Biochemist: The target is a DUF1905 domain-containing protein from Actinomycetota, and the binder is a 92-residue minibinder.

Target sequence: MEHEFEFDAQLRLWDARKSDSWTFADLPTSVADEIADLAEGVARGFGSVRVEVTIGTSTWRTSIFPGATTYVLPVKAAVRRAQGVEAGDVARVRLGLVDV

Starting binder: IKELKKELKKLQDEVKELMDIAGMIIRAAGGGIEDEDDQAAAVYAFFLNPRFWRYLRRKSLKLYKEAKEVHRKIREKIARDKELEKLIKELQ

Modelled complex:
Amino acid sequence: MEHEFEFDAQLRLWDARKSDSWTFADLPTSVADEIADLAEGVARGFGSVRVEVTIGTSTWRTSIFPGATTYVLPVKAAVRRAQGVEAGDVARVRLGLVDV
Amino acid sequence: IKELKKELKKLQDEVKELMDIAGMIIRAAGGGIEDEDDQAAAVYAFFLNPRFWRYLRRKSLKLYKEAKEVHRKIREKIARDKELEKLIKELQ
């Protein structure tokens, strides 16, 4: 991983659901801008980027998706259970670009 | 309250079905959803992103029209869900 970022992000639900399956974090816009520059030419589809993410002791690979203002990072249920986090909490996120 | 909670549950199930359809449309368009845990984030992010709609329209007018209709239905059912939650809270 040559491009790694570390930041705090609040976990949140999409407003319509109380289900934990719809939990995600918005990247800080400064981090998103750097990622967009670095990922130019390797982004998938309409701009999703593959990443390796660490929260606490959980590390997994996923994609971040370009939303209206910033990238959206899904935080899957297995990670939330392992780290004891839920929507409303702030998590410390380490995120590395894959294949950049 | 009991009847309102029953309606709320039905709305939540309908939204889940619509989200699954939205996910299928995004995957058909090549949107990079790797597993089901990503689906809601992808749908949320892309349905708010003008570049997604432009890309989808260029790729398939059929998929674009289907996604617009699904998006409209999700927004309507989310609005009704919030209304019901407020009513239930007020009646308790």

What does the site look like?

Structural biologist: The target's strands present hydrophobic Phe24, Phe65, Pro66, Val72 and Pro74 alongside polar Thr62 and Arg50, while its loops add Trp14, Trp22, Arg44 and Phe46. The binder meets them mainly through helix 2. All structures and binding effects here are computed, not measured.

Biochemist: Call the best design so far the template. Is the binder's Phe46→Val variant tighter or looser than that?

Structural biologist: Far looser, by prediction. Binder Phe46, in helix 2, lies against the target's own Phe46, Phe65 and Pro66. With valine, no reliable binding arrangement emerges, probably because it is too short to reach across those rings.

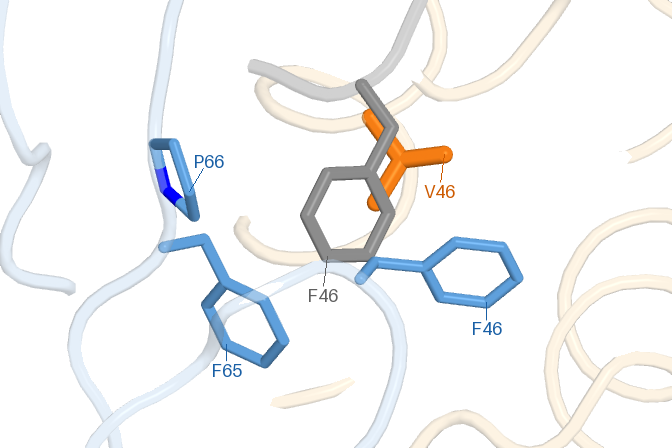
Phe46→Val beside target Phe46, Phe65 and Pro66, with the old side chain gray, the new one orange and target residues blue. Only one of the repeated predictions is pictured each time, with dashes for its possible hydrogen bonds; some don't hold up in repeat predictions, and the text doesn't count them.

Biochemist: Does Lys16→Asp leave binding increased, decreased or unchanged?

Structural biologist: Predicted binding is decreased. Binder Lys16, in helix 1, has no consistent target partner, yet the variant cannot be placed with confidence. The contacts don't explain this loss.

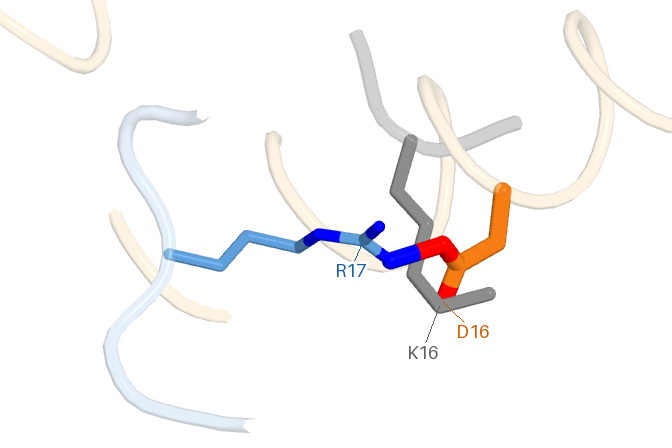
Lys16→Asp, shown with target Arg17.

Biochemist: What should Phe52→Val do to complex formation?

Structural biologist: It is predicted to be disfavored. Binder Phe52, in helix 3, rests on target Phe46, and with valine the docking becomes uncertain. That loop ring may need a larger partner here.

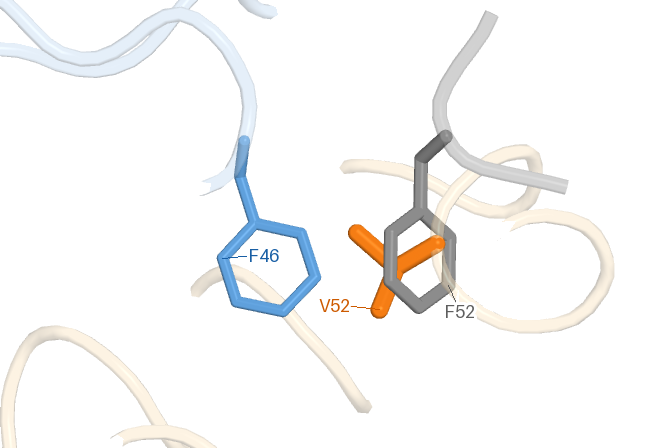
Phe52→Val, shown with target Phe46.

Biochemist: Is the binder worse after Lys82→Tyr?

Structural biologist: Yes, it is expected to bind worse. Lys82, in binder helix 4, only grazes target Asp15, and the tyrosine variant has no dependable placement. Losing a positive charge near an acid might matter, but the evidence is thin.

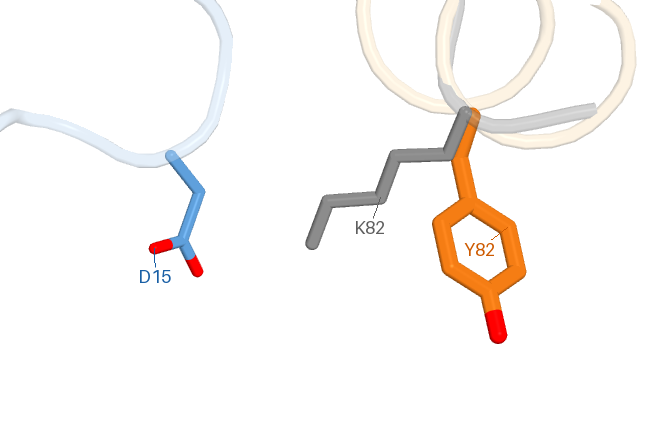
Lys82→Tyr, overlaid on the template's pose, with target Asp15.

Biochemist: Is Asp38→Gln harmful or helpful?

Structural biologist: Very helpful, the prediction says, and this variant becomes the template. In binder helix 2, aspartate hydrogen-bonds to target Thr62 and touches Phe65. Glutamine does both and also reaches target Pro74. Elsewhere, binder Glu34 and Asp81 gain salt bridges to target Arg50 and Arg17, respectively, and binder Asn49 meets target Phe46. The longer side chain may let the helix settle better.

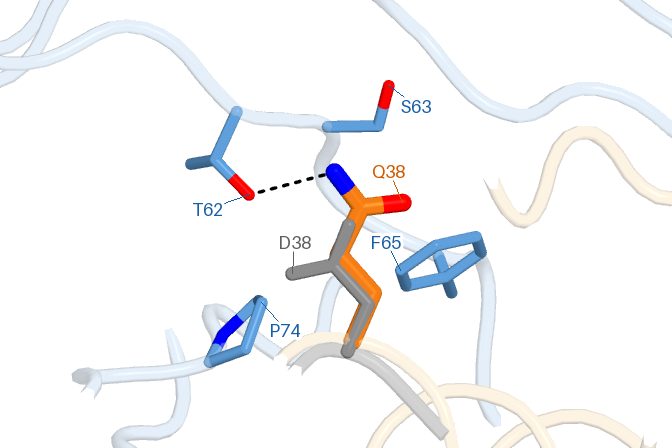
Asp38→Gln, shown with target Thr62, Ser63, Phe65 and Pro74.

Biochemist: Against that template, is Tyr55→Glu tighter or looser?

Structural biologist: Much looser, as modelled, so tyrosine stays. Either residue, in binder helix 3, touches target Phe46, and binder Ala29 now joins in. But the backbone hydrogen bond between binder Gly30 and target Gly45 disappears, as do contacts from binder Asp37 to target Lys76 and binder Val43 to target Trp14. The cost seems to be spread across the interface.

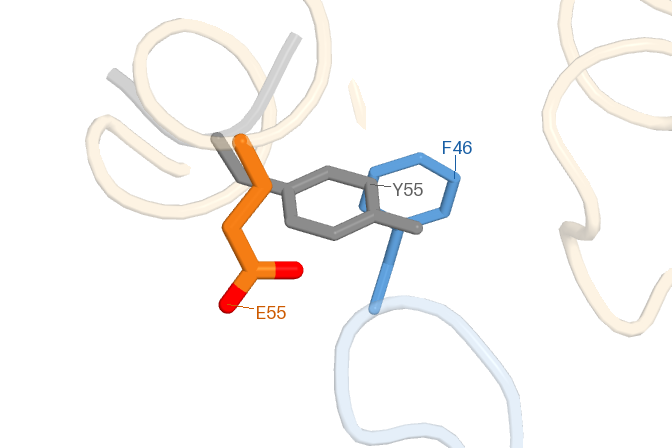
Tyr55→Glu, shown with target Phe46.

Biochemist: How would you classify the effect of Ala41→Leu on binding?

Structural biologist: As a large predicted decrease. Ala41, in binder helix 2, tucks against target Phe24 and Pro74. Leucine yields no convincing complex, presumably because there is no room for it.

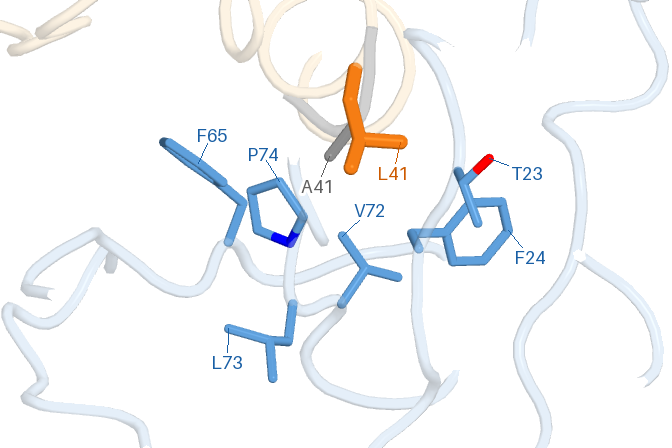
Ala41→Leu, shown with target Phe24, Phe65, Val72 and Pro74.

Biochemist: What is the forecast for complex formation with Gly32→Glu?

Structural biologist: It is predicted to be favored, and the mutation joins the template. The glycine, in a binder loop, just brushes target Ser48, Ser63 and Phe65. Glutamate instead lies along target Arg44 and forms a salt bridge with it, while binder Ala41 gains target Phe65. That apparently outweighs losing binder Gly30's backbone bond to target Gly45, and the contacts of binder Gln38 and Ile78 with target Pro74 and Arg17, respectively.

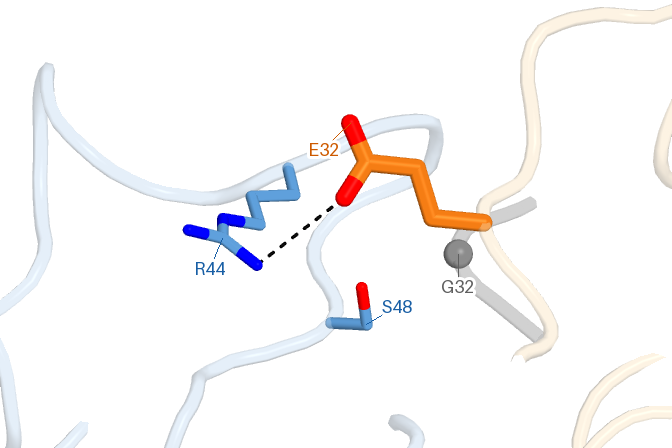
Gly32→Glu, shown with target Arg44 and Ser48.

Biochemist: With Glu32 in place, is the binder worse after Tyr55→Glu?

Structural biologist: No, it is predicted to bind better, and this becomes the template. Position 55 still touches target Phe46. Binder Ala29 and Leu56 gain contact with that ring as binder Asn49 and Arg51 leave it, and Asn49 also leaves target Ala68. More hydrophobic surroundings may suit the ring. Only Gly32→Glu separates this from the earlier attempt, so the effect depends on the background, perhaps because Glu32 anchors the binder loop differently.

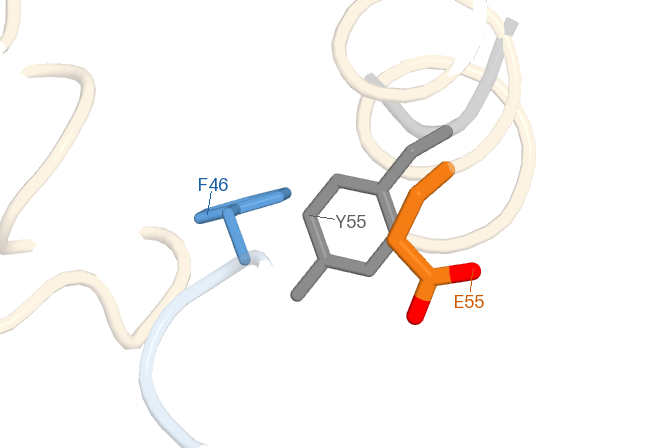
Tyr55→Glu in the Glu32 template, shown with target Phe46.

Biochemist: Does Ile78→Asp help or harm?

Structural biologist: It harms predicted binding severely. Ile78, in binder helix 4, sits against target Trp14, and the aspartate variant finds no trustworthy pose. A short, charged group is probably a poor partner for the indole ring.

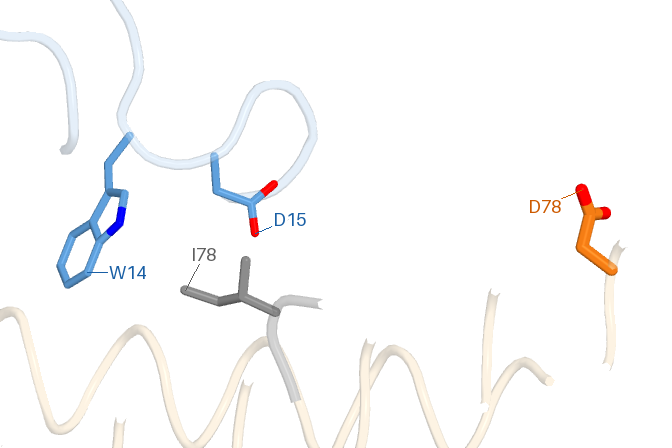
Ile78→Asp, overlaid on the template's pose, with target Trp14 and Asp15.

Biochemist: Is the Asp81→His variant tighter or looser?

Structural biologist: Neither; computed affinity roughly matches the template, which stays. Asp81, in binder helix 4, is close to the similarly charged target Asp15. Histidine removes that pairing but only skims target Ala16 and Arg17, suggesting that little rides on this position.

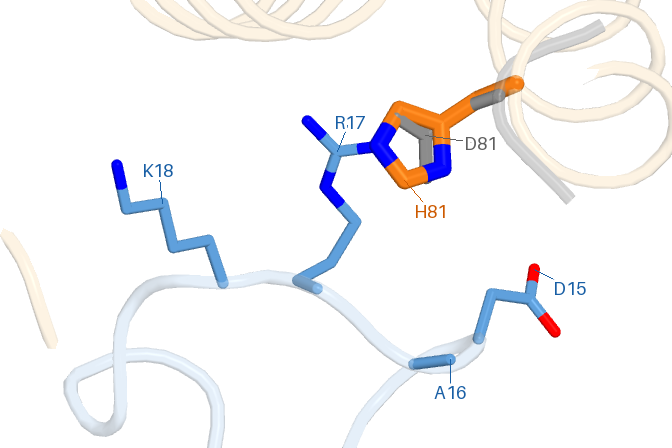
Asp81→His, shown with target Asp15, Ala16, Arg17 and Lys18.

Biochemist: Is binding increased, decreased or unchanged by Ala45→Ile?

Structural biologist: Greatly decreased, in the prediction. Ala45, in binder helix 2, fits against target Phe65 and Val72. Isoleucine adds target Pro66 and Gly67, but binder Val43 loses target Trp14, binder Tyr44 loses target Val72, and binder Asn49 loses its hydrogen bond to the target's Pro66 backbone. The extra bulk likely props the helix away.

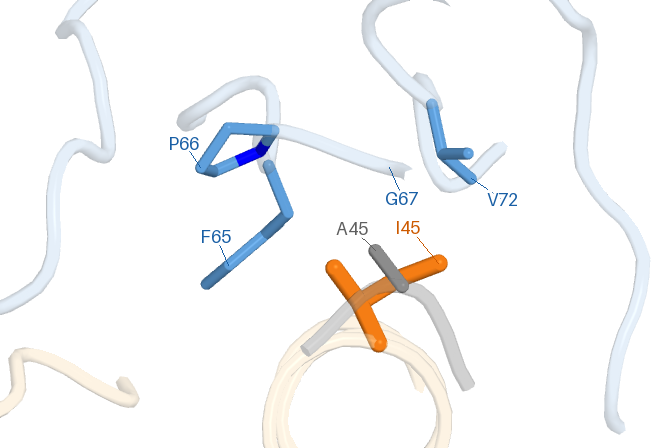
Ala45→Ile, shown with target Phe65, Pro66, Gly67 and Val72.

Biochemist: How should Phe46→Met affect complex formation?

Structural biologist: It is predicted to be disfavored. Methionine keeps the binder's contacts with target Phe46 and Phe65 but misses Pro66, and binder Val43 loses target Trp14. A flexible chain seems to cover this patch less well than a flat ring.

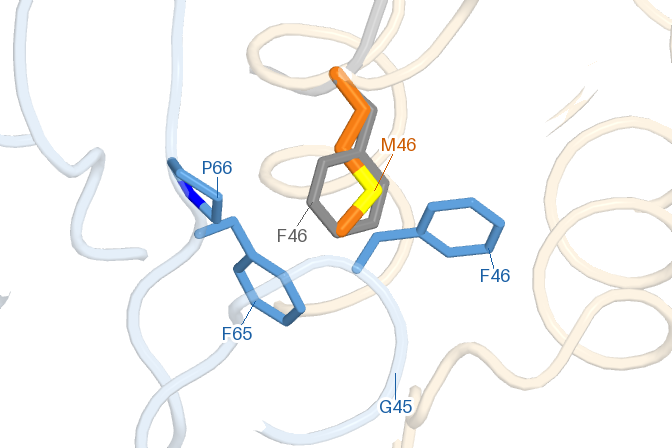
Phe46→Met, shown with target Gly45, Phe46, Phe65 and Pro66.

Biochemist: Does Phe46→Tyr make a worse binder?

Structural biologist: No, it is expected to bind about the same, and phenylalanine stays. Tyrosine preserves the contacts with target Phe46, Phe65 and Pro66, while binder Ile26 gains target Phe46. Taken with valine and methionine, this suggests the aromatic ring is what counts.

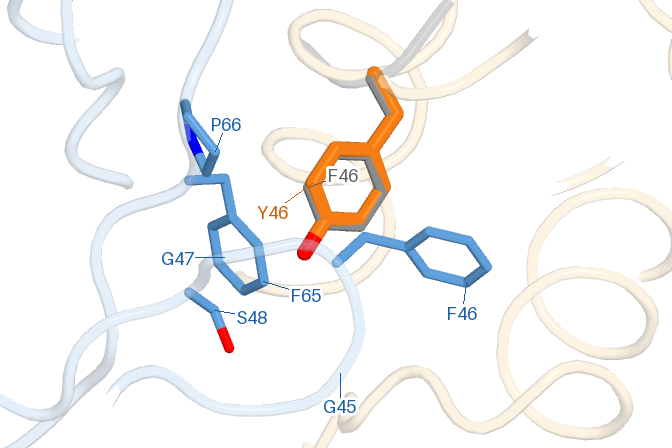
Phe46→Tyr, shown with target Phe46, Ser48, Phe65 and Pro66.

Biochemist: Is Gln38→Glu harmful or helpful?

Structural biologist: Neither, by prediction, so the template keeps glutamine. Glutamate retains the target Thr62 hydrogen bond and Phe65 contact, adds a salt bridge to target Arg50, and touches target Ser63, hydrogen-bonding to its backbone. The cost of taking a charge out of water may offset these gains. Since glutamate matches glutamine, aspartate's weakness was probably length rather than charge.

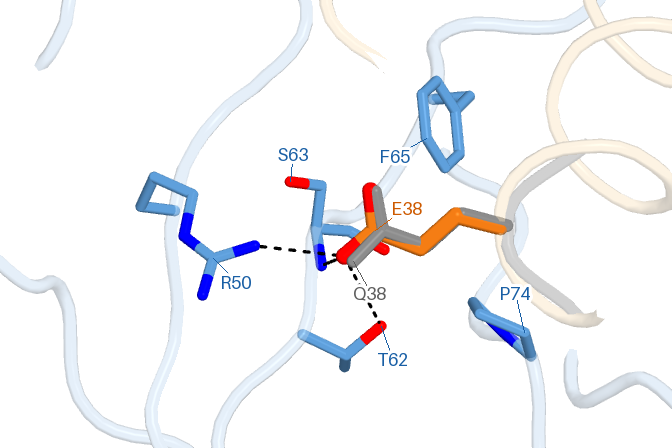
Gln38→Glu, shown with target Arg50, Thr62, Ser63, Phe65 and Pro74.

Biochemist: Is Asp37→Glu tighter or looser than the template?

Structural biologist: Neither; modelled affinity is similar, and aspartate stays. Both acids, in binder helix 2, lean on target Lys76, so extra reach seems to add nothing.

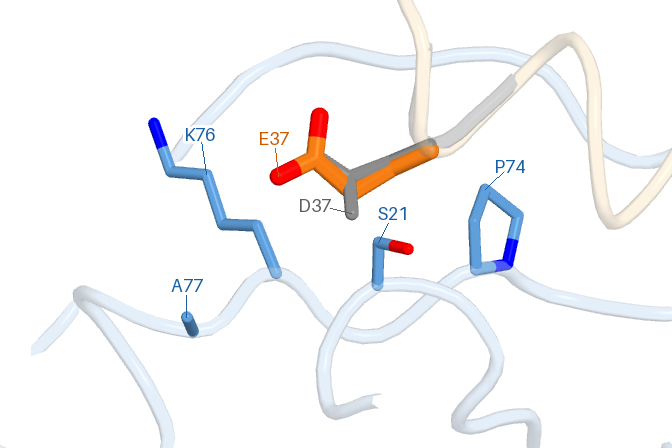
Asp37→Glu, shown with target Ser21, Pro74, Lys76 and Ala77.

Biochemist: Which design is best overall?

Structural biologist: The one carrying Gly32→Glu, Asp38→Gln and Tyr55→Glu. It is predicted to bind far better than the start, with a confidently modelled interface.

Its sequence: IKELKKELKKLQDEVKELMDIAGMIIRAAGGEIEDEDQQAAAVYAFFLNPRFWRELRRKSLKLYKEAKEVHRKIREKIARDKELEKLIKELQ

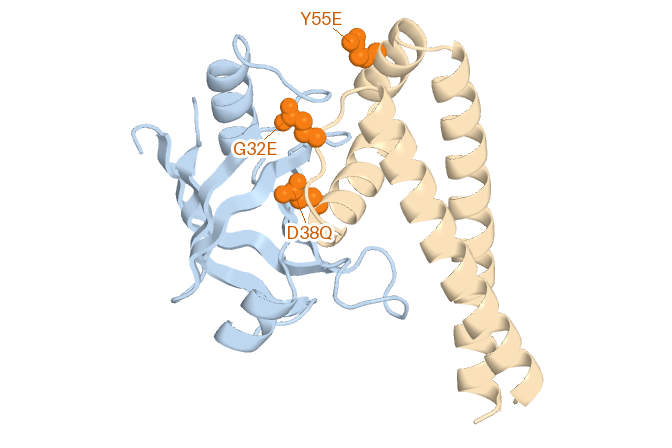
The whole final complex, with the target pale blue, the binder pale orange and the changed side chains Glu32, Gln38 and Glu55 as orange spheres.

Biochemist: So what does this target want from a binder?

Structural biologist: The predictions favor a helix lying close against the target's hydrophobic strands, with small residues at binder positions 41 and 45 and an aromatic ring at 46. Binder position 38 does best with glutamine or glutamate reaching target Thr62, and position 32 with glutamate beside target Arg44. Binder Phe52 covers target Phe46, and binder Ile78 covers target Trp14. Binder Tyr44 also contacts the site broadly, though no variant tests it.

The predictions disfavor bulk at binder positions 41 and 45, losing the rings at 46 and 52, aspartate at 16, 38 or 78, and tyrosine at 82. Glutamate at 55 is favored only with Glu32 already present.